How can a small helical protein cover greasy side chains without stranding the polar groups between them? That is the problem posed by this site on stage II sporulation protein AA (anti-sigma F factor antagonist) from Geodermatophilaceae. The target's M82, L114 and L117 lie among serines and accessible backbone, with the charges of its K90, R110 and R120 nearby.

The target sequence is: MDETTAPRAQGGTGQEHGTGGTTEVTTALEGDVATLTVTGELTEEARRPLVRTMTDLLLAEPGLRRVRLDTRAVSYVNSAGMAVLVQLQKLGQPRGVELVLVAPPAAVARPLQLSGLWLRFPVEE

The starting design, an 82-residue minibinder, is: NFKYKKKLSKEELEYMLKFLMEFIEDYKDHYDDPTLMKFYYLIRLIDRLIKYGFSDESMKLIVKMYKKIQKDIIKFFDKENQ

Co-folded model of the target and the binder:
């Protein structure tokens, strides 16, 4: 009798990484331009490391003029991730620090285009 | 590429439909009923066009309505960061 094999399944679950995925952020500074390289997913879990990195840069670098957000290795963006991008842009505005997207892949560009936010972000290759 | 075309391909319409449905699923509680009805009406129009065929007039209407709805999407993002 197979009915104790409930699952069909793997009911056991263990790990529930649903939304989080791993997000890594690294920073390089050259002159008055910082480059933040993001790997993984742009979701709510990316907010804390990205906002902290951005605010630390703004505090540490009074001459900062531009933050290049390198999103080549971003595989997924949801609406919370787009809100994070808007937040980063707003954090730079009082000091005139420009947030620029570097080579955004389709996974980043398409949600921004569909939401109407695309034209708000300068883009470079 | 959205900025060059009056017409969207079937694949572009399917992507647009998926995006709108996911956005509203997550954020419907942030909108009043008249605004939600605009989202749902557009979703239904796109779904019918995908299923039953494309006309130039229906396509122009969908593009025009989508641009208006984008203003509501943008307002959500503007408020989210206050």
């Amino acid at each position: 009798m197979d009915e104790t094999t409930a699952p069909r399944a793997q009911g056991g679950t263990g790990q529930e990484h649903g939304t989080g995925g791993t997000t890594e952020v690294t920073t390089a500074l050259e002159g008055d331009v910082a480059t933040l390289t993001v790997t993984g997913e742009l979701t709510e879990e990316a907010r804390r490391p990205l906002v902290r990195t951005m605010t630390d840069l703004l505090l540490a670098e009074p001459g900062l003029r531009r933050v290049r957000l390198d999103t080549r290795a971003v595989s997924y963006v949801n609406s919370a991730g787009m809100a994070v991008l808007v937040q980063l842009q707003k954090l730079g505005q009082p000091r005139g620090v420009e947030l620029v997207l570097v080579a955004p892949p389709a996974a980043v560009a398409r949600p921004l285009q569909l939401s109407g936010l695309w034209l708000r972000f300068p883009v470079e290759e | 590429n959205f900025k060059y075309k009056k017409k969207l391909s079937k694949e572009e319409l399917e992507y647009m439909l998926k995006f709108l449905m996911e956005f509203i699923e997550d954020y419907k509680d942030h909108y009043d009923d008249p605004t939600l009805m605009k989202f749902y009406y557009l979703i239904r129009l796109i779904d019918r066009l995908i299923k039953y065929g494309f006309s130039d007039e229906s396509m122009k209407l969908i593009v025009k309505m989508y641009k208006k709805i984008q203003k509501d999407i943008i307002k959500f993002f503007d408020k989210e960061n206050q």

The binder meets the site mainly through its first and third helices. A script chooses the swaps, and each mutant is compared with the baseline, the best design so far. Every structure and binding effect described here is computed rather than measured.

## Mutant 1

Could Y66V tighten the binder's hold on the target? No, it is predicted to reduce binding. In the third helix, binder Y66 lies against target L114 and hydrogen-bonds to its backbone. Valine is shorter and has no side-chain donor, which may explain why the mutant finds no reliable docking position. The starting design remains the baseline.

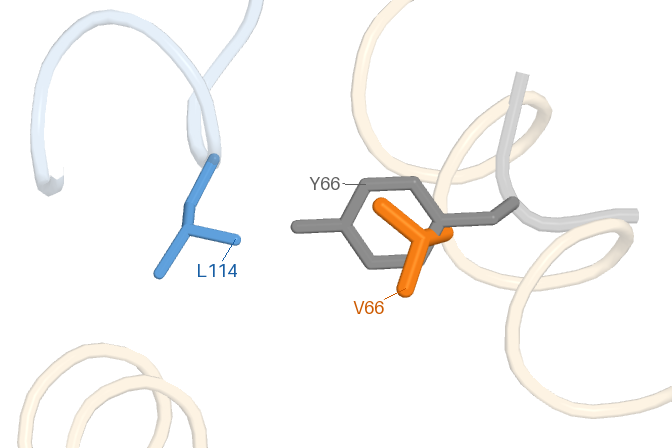
Y66V beside target L114, with the old side chain gray, the new one orange and the target blue. Only one of the repeated predictions is pictured each time, with dashes for its possible hydrogen bonds; the text goes by what most predictions agree on, which may be fewer bonds.

## Mutant 2

Does N1S+E25G+Y66W+I74V make the binder stick better? Yes, predicted binding improves, and all four swaps enter the baseline. Binder W66 preserves tyrosine's packing and backbone hydrogen bond with target L114, while V74 still touches target G116. Positions 1 and 25 make no lasting contact before or after, and binder N81 now reaches target K90. The broader indole ring may help, but no swap can be credited alone.

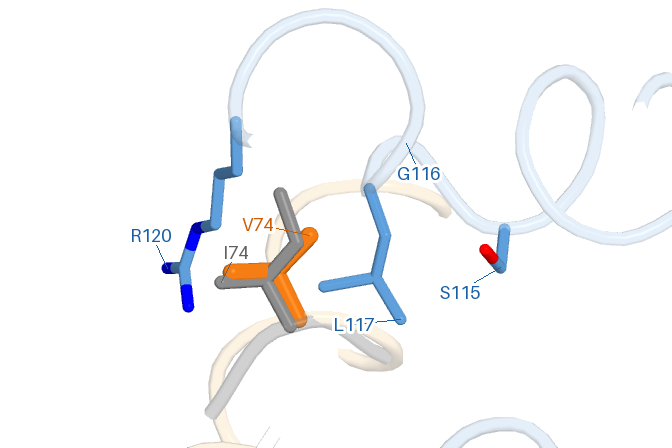
I74V with target S115, G116, L117 and R120.

## Mutant 3

Which direction does affinity move with F19Q? Downward, in the prediction. Binder F19, in the first helix, nestles against target M82, P111, L114 and S115. Glutamine instead touches target N78 and hydrogen-bonds to the backbone of target S79. The binder shifts, and its I73, V74 and F77 each lose packing. A polar amide seems a poor replacement for the ring, so F19 stays.

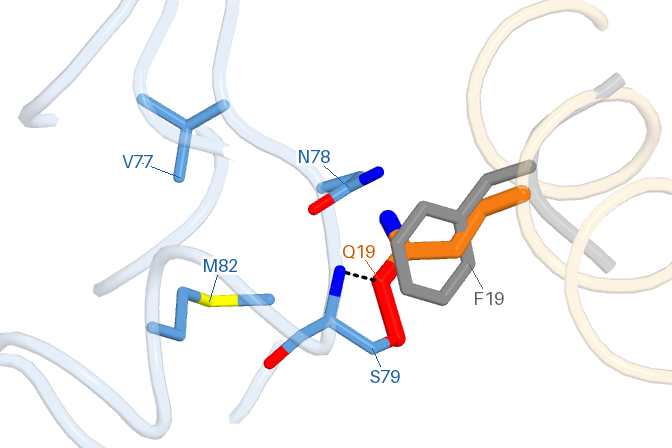
F19Q with target V77, N78, S79 and M82, the old binder laid onto the new pose.

## Mutant 4

Quick check on S1T+F19P+Y27E+V74I: gain, loss, or wash? A large predicted loss. The swaps remove the binder's F19 ring from target M82 and L114, and its Y27 ring from target S79, and no convincing complex forms. Proline may also distort the first helix, though the causes cannot be separated. The baseline stands.

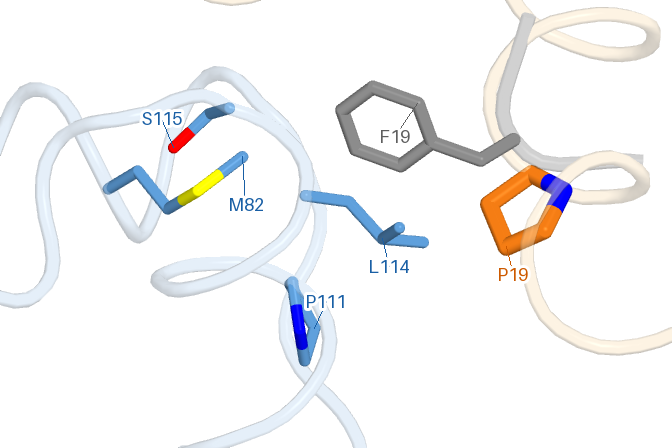
F19P laid onto the earlier design's pose, with target M82, P111, L114 and S115.

## Mutant 5

Could K18R+W66Y+Q70M+F77D boost binding? No, it is expected to reduce it sharply. In the baseline, binder Q70 hydrogen-bonds to the backbone of target Q113 and L114, while binder F77 covers target S79, M82, A83 and L117. Methionine cannot donate those bonds, and aspartate brings charge to a largely nonpolar patch. Either could explain the lack of a dependable pose, and the set is dropped.

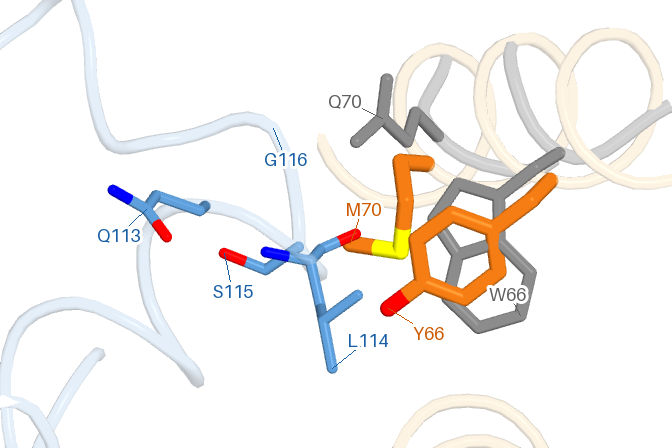
Q70M and W66Y laid onto the earlier design's pose, with target Q113, L114, S115 and G116.

## Mutant 6

Does the binder stick better with F19L+E22P+F77Q+E80R? No, modelled binding is far worse. Binder positions 22 and 80 have no persistent target contact in the baseline, but both phenylalanines touch target M82. Losing those rings, putting proline in a helix, or both may be why the docking becomes uncertain. Nothing carries forward.

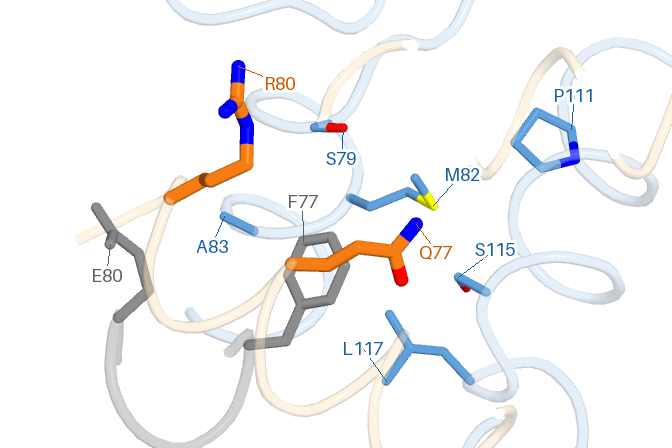
F77Q and E80R laid onto the earlier design's pose, with target residues including S79, M82, A83 and L117.

## Mutant 7

Which way does affinity go with F2M+M16E+F19K+F77M? Steeply downward, by prediction. Binder F2, M16 and F19 all gather around target L114, and two of them now become charged, while position 77 loses its ring. No trustworthy pose emerges, plausibly in part because charges are costly to bury against leucine. The baseline holds.

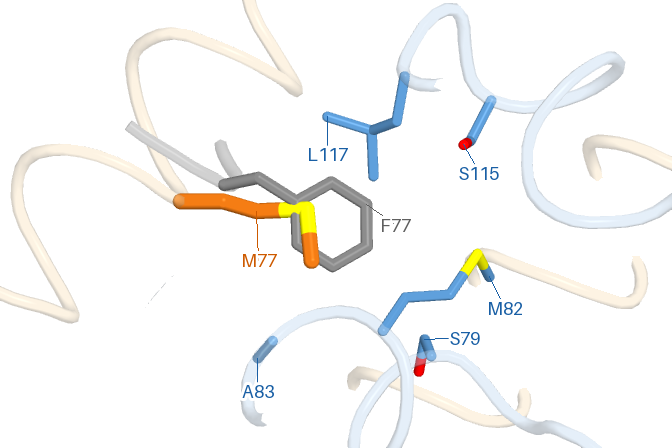
F77M with target S79, M82, A83, S115 and L117.

## Mutant 8

Is K7Y+D56K+W66Y+N81S a gain, a loss, or a wash? A predicted wash, so it is not kept. Binder positions 7 and 56 stay out of the interface, and tyrosine at 66 makes the same contacts with target L114 as tryptophan. Binder S81 retains packing against target V86, Q87 and K90, adding a hydrogen bond to that lysine without evident net benefit.

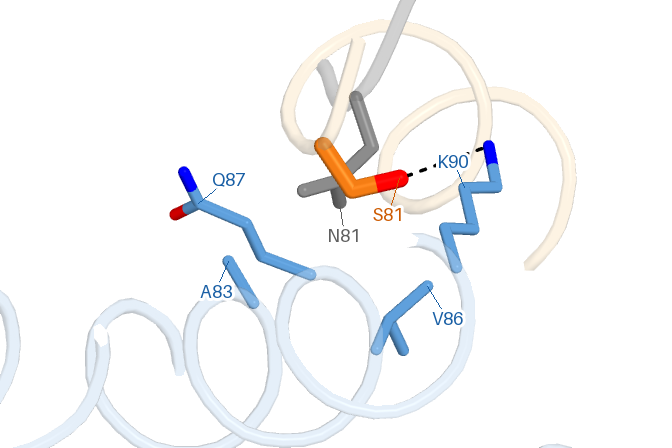
N81S with target A83, V86, Q87 and K90.

## Mutant 9

Could V63I strengthen binding? No, binding is expected to stay level. Neither side chain at this third-helix position keeps contact with the target. Elsewhere, binder Y27 picks up a hydrogen bond to the backbone of target A80, apparently to little effect. V63 remains.

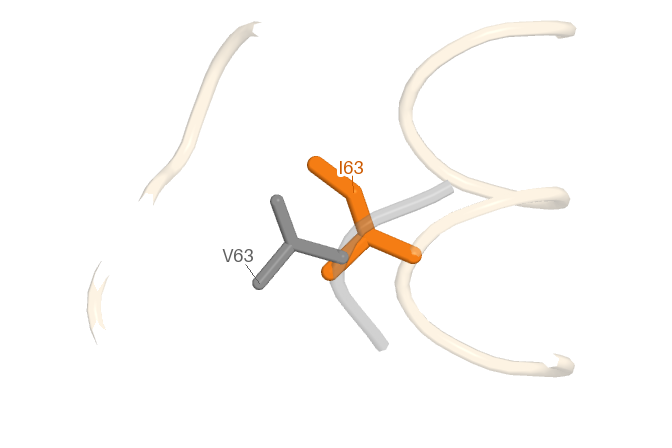
V63I, with no target residue close enough to draw.

## Mutant 10

Would F2L+F19Y+Y27T+Q70Y make the binder stick better? No, computed binding is much worse. The swaps shrink the binder side chains touching target L114 and S79, add a hydroxyl to the ring at 19, and replace the glutamine that bonds to the target backbone. With no clear bound arrangement, the blame cannot be divided. All four are discarded.

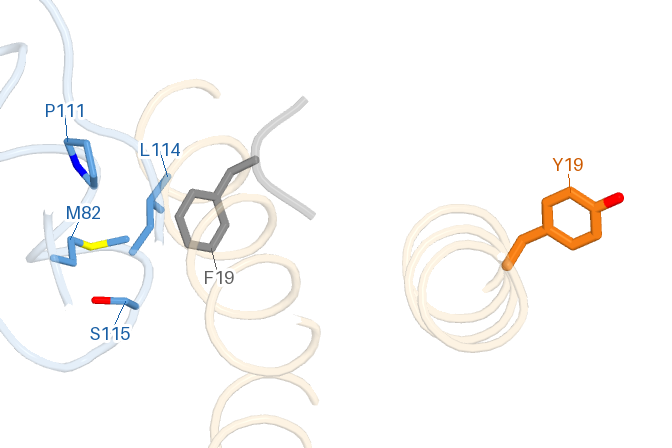
F19Y laid onto the earlier design's pose, with target M82, P111, L114 and S115.

## Mutant 11

Where does affinity move with F19A+W66M+F77Y+N81F? Far downward, as modelled. On the binder, alanine removes most of side chain 19, methionine gives up the hydrogen bond to target L114, and positions 77 and 81 grow bulkier beside target A83 and Q87. Gaps and crowding could both contribute, but the pose is too uncertain to tell. The baseline is unchanged.

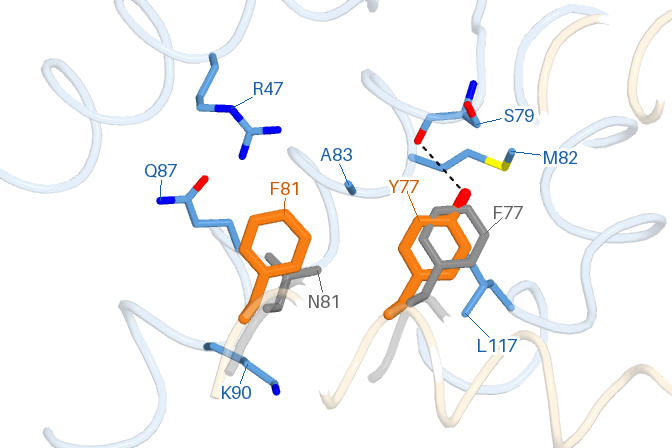
F77Y and N81F with target residues including M82, A83, Q87 and K90.

## Mutant 12

Quick check on W66V: gain, loss, or wash? A predicted loss, so W66 stays. Valine only grazes target L114, and the backbone hydrogen bond disappears. Together with Y66V, this suggests that binder position 66 needs the reach and the donor group that tyrosine and tryptophan share.

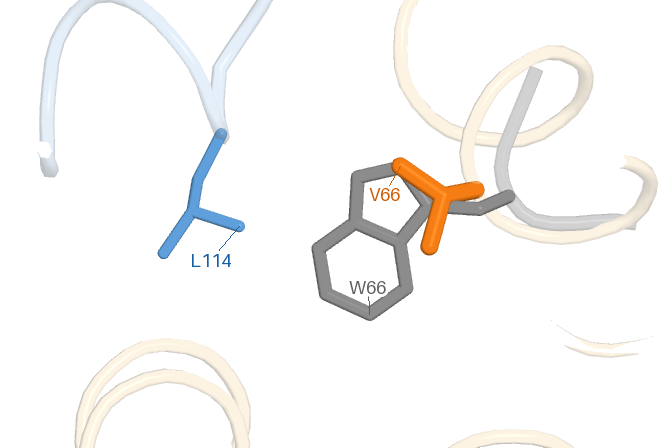
W66V beside target L114.

## Mutant 13

Could F77L boost binding? No, it is predicted to weaken it. Leucine still touches target A83 and L117 but lets go of S79 and M82, and binder N81 loses target V86 and K90. New contacts, including a salt bridge from binder D78 to target K90, do not compensate. Being greasy appears insufficient without the ring's breadth, and F77 is retained.

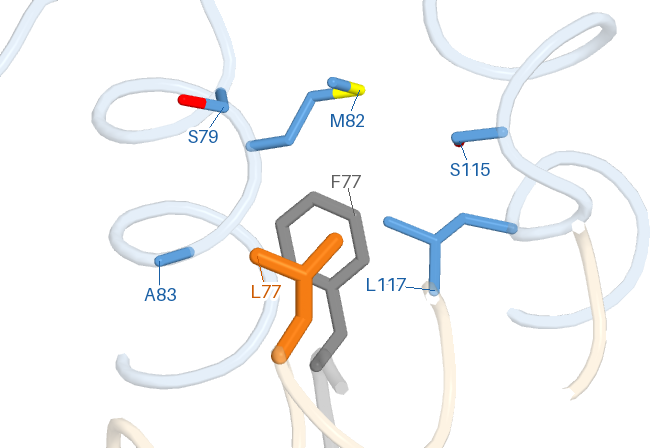
F77L with target S79, M82, A83, S115 and L117.

## Mutant 14

Does S1D help the binder stick? No, predicted binding stays roughly where it is. The binder's terminal serine has no stable partner, and aspartate merely brushes target Q113, W118 and L119. Such glancing contact from a chain end probably contributes little, and the swap is not adopted.

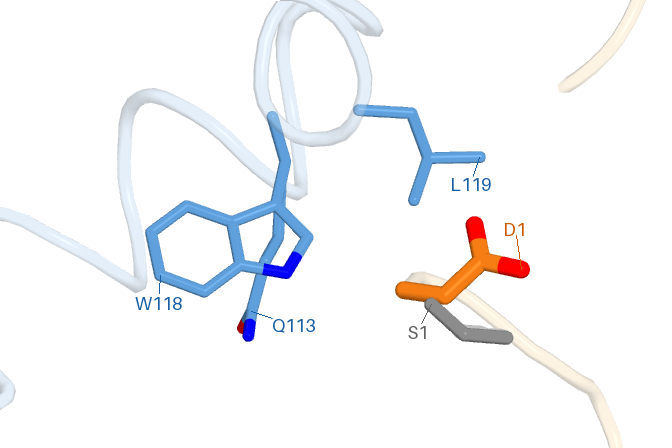
S1D with target Q113, W118 and L119.

## Mutant 15

Which direction does affinity move with F19Y alone? Sharply downward, the prediction says. A single added hydroxyl leaves the binder without a credible pose. The F19 ring sits among target M82, P111, L114 and S115, where there may be neither room nor a hydrogen-bond partner for that group. This swap could suffice to explain mutant 10, and phenylalanine stays.

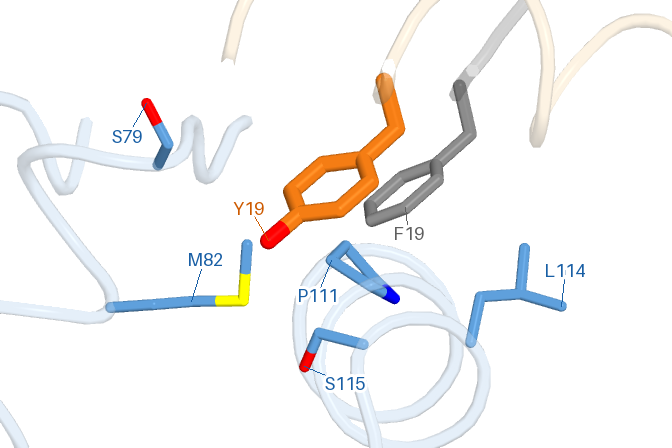
F19Y with target S79, M82, P111, L114 and S115.

## Mutant 16

Gain, loss, or wash for I73M? A predicted gain, and M73 joins the baseline. In the binder's third helix, both the old and the new side chain rest against target S115, so the contacts do not explain the improvement. Unbranched, flexible methionine may simply settle more comfortably there.

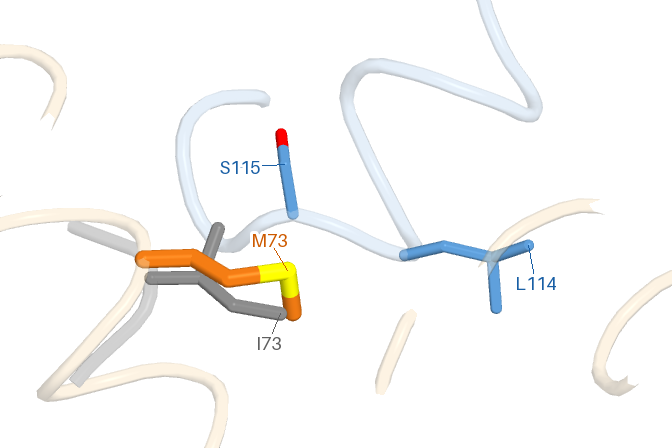
I73M with target L114 and S115.

## Mutant 17

Could Y27K tighten the binder's hold? Yes, it is predicted to boost binding greatly, and K27 enters the baseline. In the binder loop after the first helix, tyrosine leans on target S79, whereas lysine hydrogen-bonds to it. Binder E22 also comes into contact with target N78. A flexible donor seems to suit this polar edge better than a ring does.

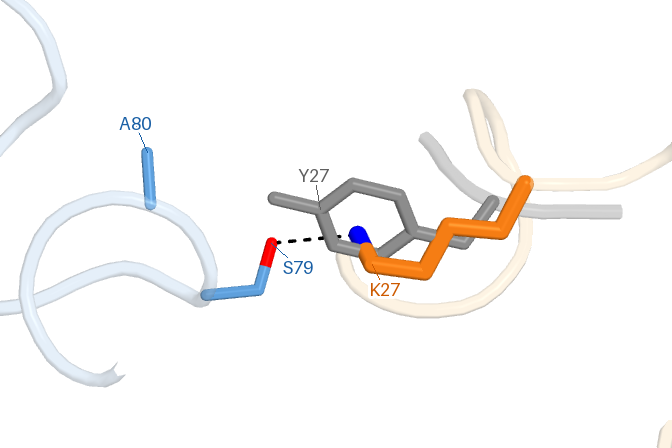
Y27K with target S79 and A80.

## Mutant 18

Does N81S on its own make the binder stick better? No, modelled binding stays about the same. Serine trades asparagine's hydrogen bond to the backbone of target A83 for one to target K90, and no longer touches target Q87. The exchange looks even, consistent with mutant 8, and N81 remains.

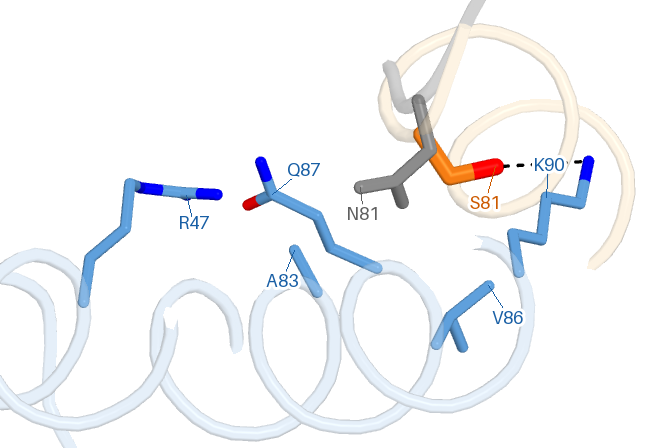
N81S with target R47, A83, V86, Q87 and K90.

## Mutant 19

Which way does F77W move affinity? Far downward, by prediction, so it is rejected. Tryptophan keeps phenylalanine's partners and adds target S115, but the first helix's contacts rearrange. Binder F19 leaves target P111 and L114 for N78, while binder Y15 leaves target R110 for P111 and the V77 backbone. The larger ring may be pushing F19 out of its seat.

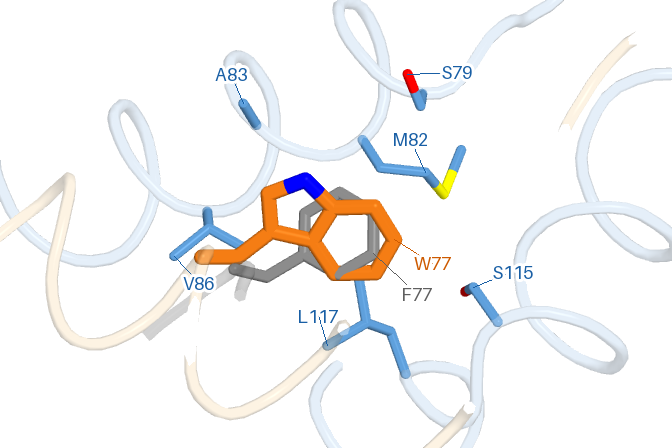
F77W with target S79, M82, A83, V86, S115 and L117.

## What the target wants

The best design carries N1S+E25G+Y27K+Y66W+I73M+I74V and is predicted to bind far better than the start, with a confidently modelled interface.

Its sequence is: SFKYKKKLSKEELEYMLKFLMEFIGDKKDHYDDPTLMKFYYLIRLIDRLIKYGFSDESMKLIVKMWKKIQKDMVKFFDKENQ

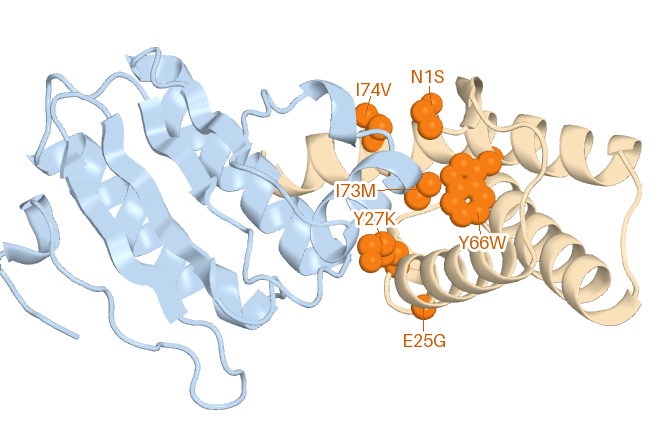
The final complex, with the target pale blue, the binder pale orange and side chains that differ from the start as orange spheres.

The predictions favor phenylalanine at binder positions 19 and 77, the first against target M82, P111 and L114, the second against target M82, A83 and L117. The fit seems exacting: glutamine and tyrosine do worse at 19, and both smaller leucine and larger tryptophan do worse at 77.

Around that core, they favor side chains that satisfy the target's polar groups. Binder position 66 suits tryptophan or tyrosine, each able to cover target L114 and bond to its backbone. Binder Q70 bonds to the same stretch, though it is never tested alone. Lysine at 27, bonding to target S79, and methionine at 73, against target S115, each improve predicted binding, while position 81 accepts asparagine or serine.

The predictions argue against valine at binder position 66 and against resizing either core ring or making it polar. Prolines in the first helix and charges on the greasy patch also look best avoided, although that evidence comes only from combined swaps.